Scientist: The target is a leucine-rich repeat domain-containing protein from Oceanobacillus jeddahense: MDENEISDVTPLSNLENLQWLHLDENAISDITPLSNLKNLEILFLNNNAISDLDSLTDLENLWQLGLDDNLIEDITPLKELSLMDMYIRLNGNKFNDDDTINYLRNSGAIVDYDPEERNWEEDETETLAPDEEETEDPGKPE

The starting nanobody, numbered sequentially, is: EVQLVESGGGLVQAGGSLRLSCVASGIITDDSDLAWYRQPPGNERDWVATILYSIIRYADSVKGRFTVSRDNAKNTLYLQMNSLEPEDTATYYCWDYLRDIWGQGTLVTVSS

Predicted starting complex, target first:
Amino acid sequence: MDENEISDVTPLSNLENLQWLHLDENAISDITPLSNLKNLEILFLNNNAISDLDSLTDLENLWQLGLDDNLIEDITPLKELSLMDMYIRLNGNKFNDDDTINYLRNSGAIVDYDPEERNWEEDETETLAPDEEETEDPGKPE
Amino acid sequence: EVQLVESGGGLVQAGGSLRLSCVASGIITDDSDLAWYRQPPGNERDWVATILYSIIRYADSVKGRFTVSRDNAKNTLYLQMNSLEPEDTATYYCWDYLRDIWGQGTLVTVSS
């Protein structure tokens, strides 16, 4: 499923016994069809076009969630998940919400998110962008 | 370049045990996202177990019978399989998620 060919996940909506679903590097934006997959434990959705996370809030068995490199602006729905011993990837999105990140971590989740990834060593190509890390959006997608 | 090599598969009677090993040619650490998957004959790969930091999780079909572990000093992931049943017959693969690399697989056959 690593090819950029899947955008419609509706065919998955009735596979209620799935515990694992790997959908990285596709063209998915609407994950509403996944909301009924209550046995999911592992969901990889990195490198898609997702912005709305409300459909994930009922996935009570989810403990590993990959959402790197999407279009997410609001991560507060993640507070509804079962967070103890959960692993979440959230790099490369459009949110700036340290309070929610702290809430997730204090609730027992390991959150792979670094708002300070702009801390790079200078290369010749990097000197063309001398911005001093003003935080419009850490890791802002172009 | 990192490679994963599984070993320890073979033929075993139902009720028996096997221990699988997966040796990485590169360094693994606690933040390595390592998993076992299996592919039964004629079916898709299916998740078996994952180890990531202190988090260890199992598919329902193997809970209580299988144990995943790792030894970072040896760059090795293990799967201890007890109380094997014919439906456990599959090619078992290890997977390093972050590097997106799979081993070549090791065949486990459980006869009744």

Colleague: All structures and binding effects here are computed predictions, not measurements.

Scientist: Tell me if the nanobody mutations D33→T, Y53→M, Y58→R and D100→K compromise binding.

Colleague: Yes, predicted binding suffers badly. Originally, D33 hydrogen-bonds to the target's Q64, and Y53 lies against its Y87 and I110. The mutant has no reliable placement, and no single mutation can be blamed.

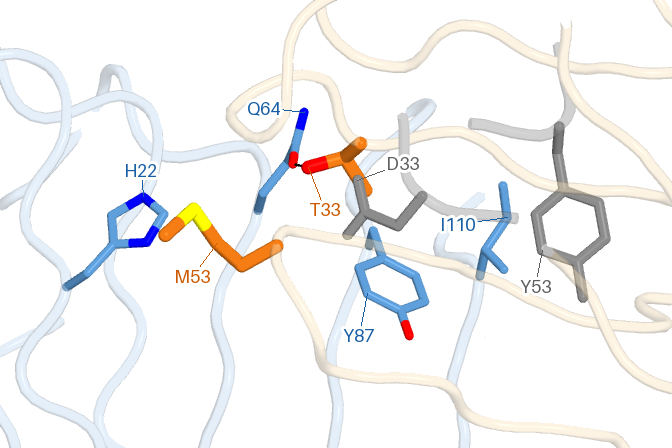
D33→T and Y53→M near Q64, Y87 and I110, with old side chains gray, new ones orange and target residues blue. Dashes in these pictures mark polar contacts in a single prediction; the description keeps to bonds found in a majority of the models.

Scientist: Is T50→V with Y97→F better, worse or the same as the starting design?

Colleague: Much worse in the model, with no dependable pose. T50 in CDR2 rests on the target's W63, while Y97 in CDR3 touches its F44 and hydrogen-bonds to D24 and N46. Both mutations remove a hydroxyl, and either loss could matter.

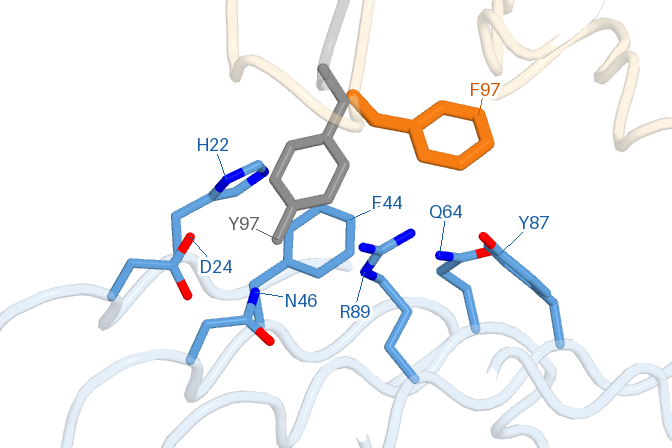
Y97→F near the target's D24, F44 and N46.

Scientist: Would D33→N with I55→N make a stronger or weaker candidate?

Colleague: Stronger, the predictions suggest, making this the best design so far. N33 keeps the bond to the target's Q64. N55 leaves the target's I110 but still touches W63 and D85, an acid that may prefer a polar neighbor. The binder's R57 gains a salt bridge to the target's E41, though Y97 loses its bond to D24.

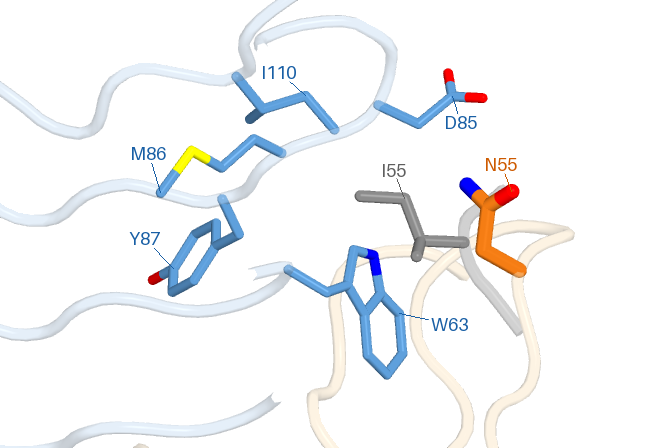
I55→N near the target's W63, D85 and I110.

Scientist: In the model, does L52→W with Y97→S tighten or loosen the complex?

Colleague: It loosens it greatly, leaving no convincing pose. Tryptophan may crowd the spot where L52 meets the target's W63 and Y87, and serine is probably too short to reach its F44 and R89 as Y97 does.

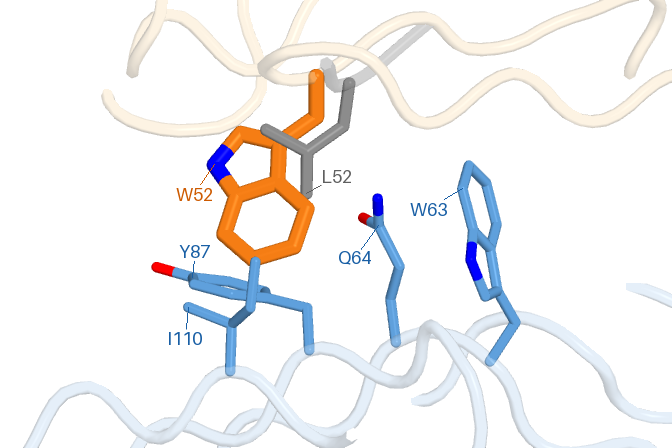
L52→W near the target's W63 and Y87.

Scientist: Is Y58→S with Y97→I going to bind worse?

Colleague: Yes, it is predicted to. Position 58 only grazes the target's Q19 either way. I97 keeps the target's F44 but loses the R89 contact and the N46 hydrogen bond, so hydrophobic packing alone seems insufficient there.

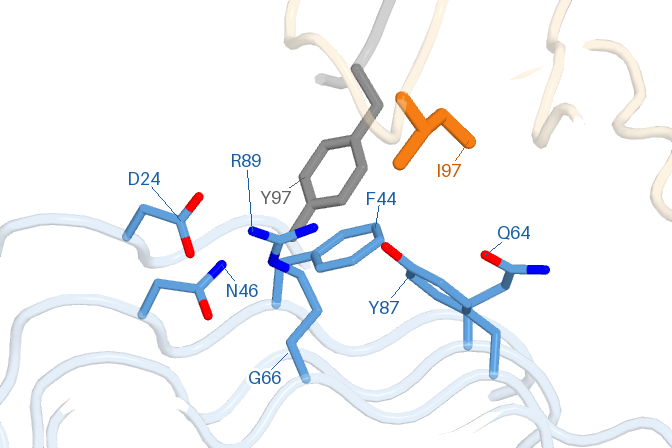
Y97→I near the target's F44, N46 and R89.

Scientist: Is L52→F with Y97→E a poorer binder than the best design so far?

Colleague: No, it is a better predicted binder, and both mutations carry forward. F52 adds the target's I110 to its W63 and Y87 contacts. E97 gives up the target's N46 but still touches F44, packs against and hydrogen-bonds to Y87, and forms a salt bridge with R89. That charge pairing plausibly helps, though the mutations aren't separated.

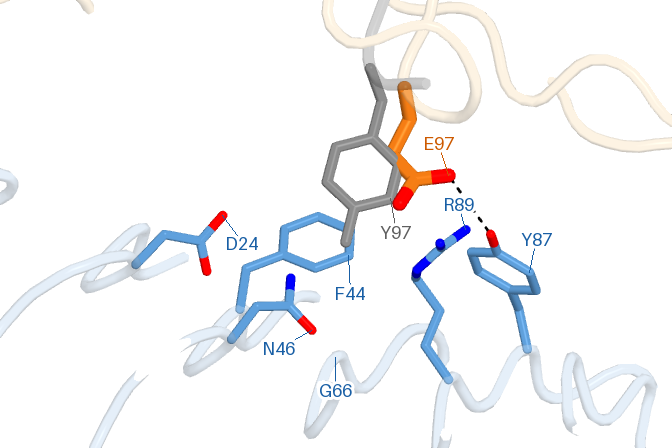
Y97→E near the target's F44, Y87 and R89.

Scientist: Tell me if N55→M with L98→T compromises binding.

Colleague: Yes, modelled binding weakens. M55 touches the target's W63 and D85 just as asparagine does, but is less polar. T98 loses leucine's faint contact with the target's Y87 and R89, and E97 stops packing against Y87.

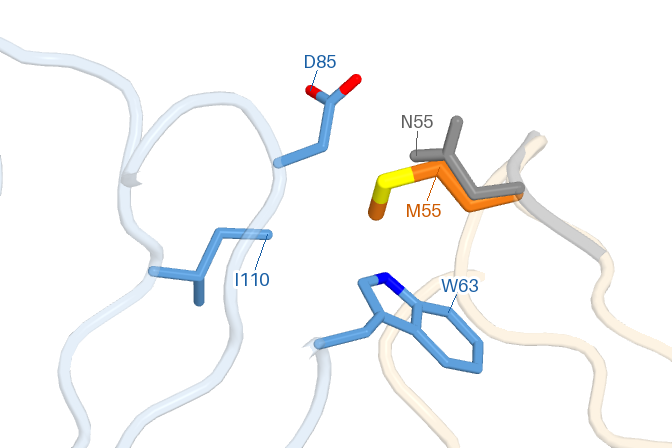
N55→M near the target's W63 and D85.

Scientist: Is R57→Y with A59→N better, worse or the same?

Colleague: Far worse by prediction, with no settled placement. R57 pairs with the target's E41, hydrogen-bonds to its N61 backbone and lies against W63, whereas A59 only brushes Q19. Tyrosine cannot supply that positive charge, which may explain the drop.

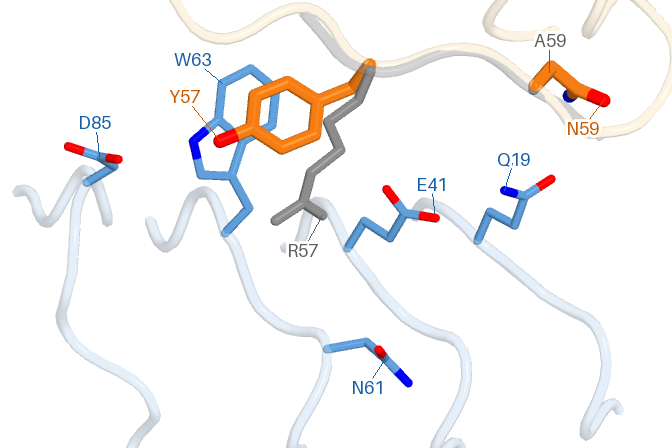
R57→Y and A59→N, laid onto the earlier design's pose, near the target's Q19, E41, N61 and W63.

Scientist: Would Y58→T with W95→V be a stronger or weaker candidate?

Colleague: Much weaker, the model suggests. Position 58 still skims the target's Q19. W95's broad ring covers the target's H22 and F44, while the smaller valine makes no lasting contact. E97 also loses its hold on the target's Y87.

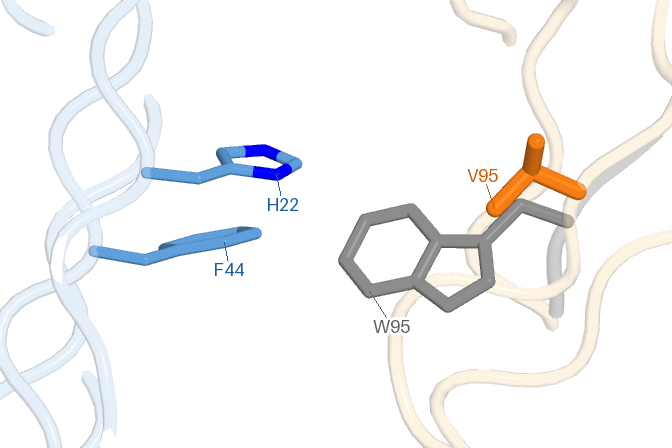
W95→V near the target's H22 and F44.

Scientist: Does T50→P with Y58→D tighten or loosen the modelled complex?

Colleague: It loosens it sharply, and the pose becomes uncertain. Proline could distort the strand that holds T50 against the target's W63. Aspartate replaces a marginal contact with the target's Q19 and adds negative charge near an already acidic protein.

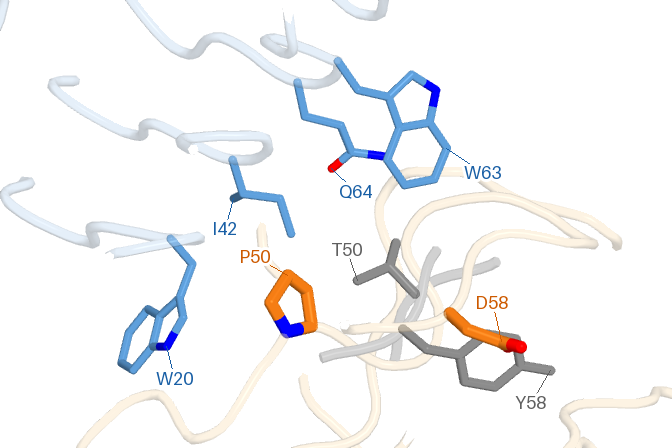
T50→P and Y58→D, laid onto the earlier design's pose, near the target's W20, I42 and W63.

Scientist: Is the mutant with T50→Y, Y53→L, N55→K and A59→Y going to bind worse?

Colleague: Yes, far worse in the prediction, with no trustworthy pose. T50 and N55 both touch the target's W63, and Y53 its I110. Larger side chains may crowd W63, but four simultaneous changes obscure the cause.

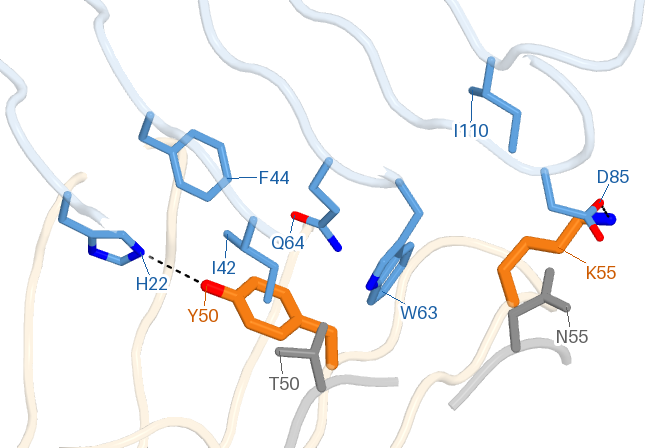
T50→Y and N55→K near the target's W63 and D85.

Scientist: Is T50→G with Y53→V a poorer binder?

Colleague: Yes, a much poorer one, as modelled. Glycine all but loses the target's W63, and V53 touches its D85 instead of I110. The binder's S54 and N55 gain hydrogen bonds to D85, which apparently don't repay the lost packing.

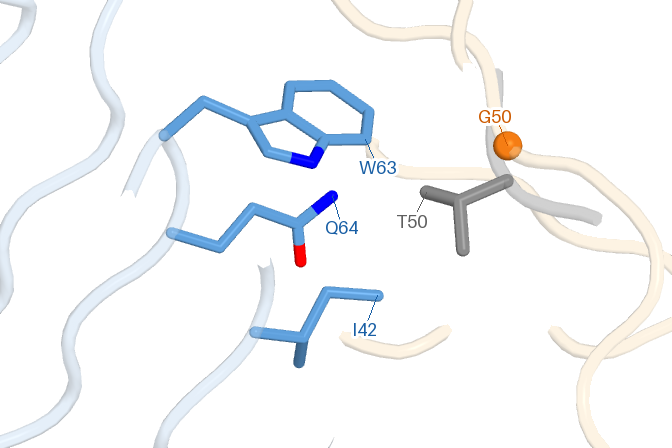
T50→G near the target's I42 and W63.

Scientist: Tell me if F52→L with N55→I compromises binding.

Colleague: Yes, severely, in the model. Of phenylalanine's target contacts, L52 keeps only Y87, while I55 regains I110. The binder's R57 and D60 lose hydrogen bonds to the target's N61 and Q19. As with methionine, a hydrophobic residue at 55 accompanies a decline.

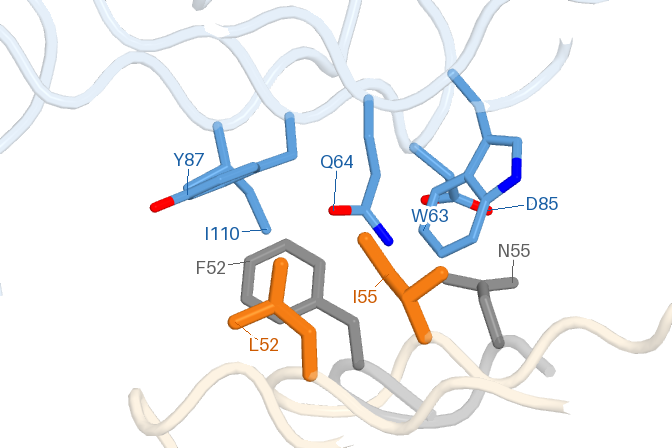
N55→I and F52→L near the target's W63, D85, Y87 and I110.

Scientist: Is R57→S with A59→G better, worse or the same?

Colleague: Predicted to be far worse, with no reliable pose. A59 has little contact to lose, but serine lacks the charge and reach that link R57 to the target's E41, N61 and W63.

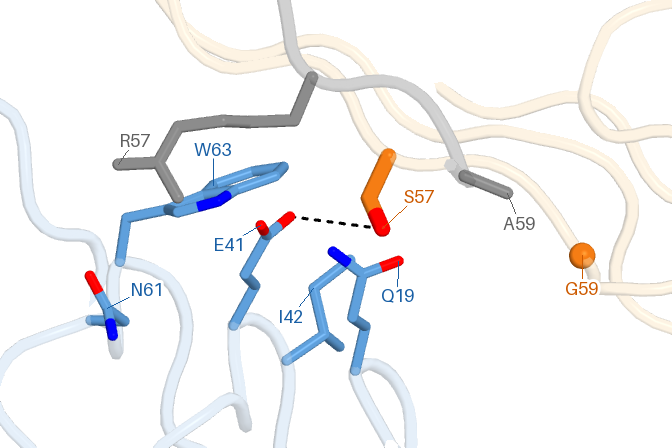
R57→S and A59→G near the target's Q19, E41, N61 and W63.

Scientist: Would S32→N, F52→L, A59→G and L98→T together make a stronger or weaker candidate?

Colleague: Stronger, by prediction, and all four are kept. L52 holds the target's Y87 and I110 but leaves W63, and the binder's W47 regains contact with E41. N32, G59 and T98 have little or no target contact, so the contacts don't explain the gain. Since the last three mutations are tolerated here, suspicion for their earlier losses falls on their partners, N55→I, R57→S and N55→M.

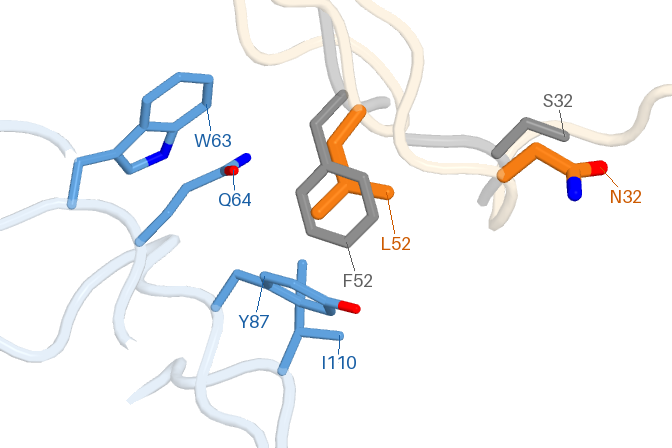
F52→L and S32→N, with the target's W63, Y87 and I110.

Scientist: In the model, does N33→T with Y53→H tighten or loosen the complex?

Colleague: It loosens it greatly. H53 still touches the target's I110, but T33 loses the hydrogen bond to Q64. E97 bonds to Q64 instead and leaves the target's Y87, while the binder's D46 loses its bond to W20. Position 33 may help keep this network in place.

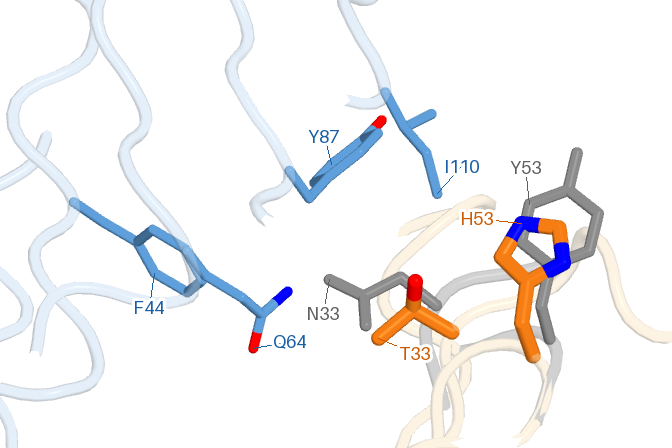
N33→T and Y53→H near the target's Q64, Y87 and I110.

Scientist: Which design is best overall?

Colleague: The one carrying S32→N, D33→N, I55→N, A59→G, Y97→E and L98→T, with leucine restored at 52. It is predicted to bind far better than the start, with a confidently modelled interface: EVQLVESGGGLVQAGGSLRLSCVASGIITDDNNLAWYRQPPGNERDWVATILYSNIRYGDSVKGRFTVSRDNAKNTLYLQMNSLEPEDTATYYCWDETRDIWGQGTLVTVSS

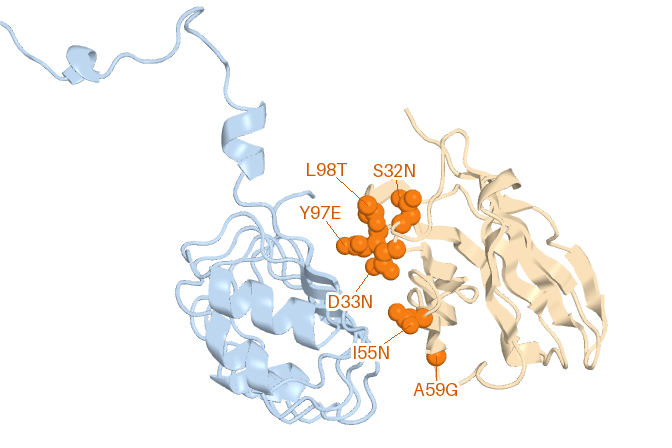
The whole final complex, with the target pale blue, the binder pale orange and side chains that differ from the start as orange spheres.

Scientist: What does this target want from a binder?

Colleague: The predictions favor covering its exposed aromatic residues and pairing its nearby charges. The binder's framework Y37 and W47 cover the target's W20, and W95 supplies a large ring for H22 and F44. CDR2 offers compact T50 to W63, leucine or phenylalanine at 52 to Y87 and I110, and Y53 to I110.

Around that packing, the favored binder residues are polar: N33 for the target's Q64, N55 beside D85, positive R57 for E41, and negative E97 for R89 and Y87.

The predictions argue against shrinking W95, removing R57's charge, threonine at 33, hydrophobic residues at 55, and replacing T50, Y53 or Y58. Because mutations always come in groups, each of these preferences remains an inference.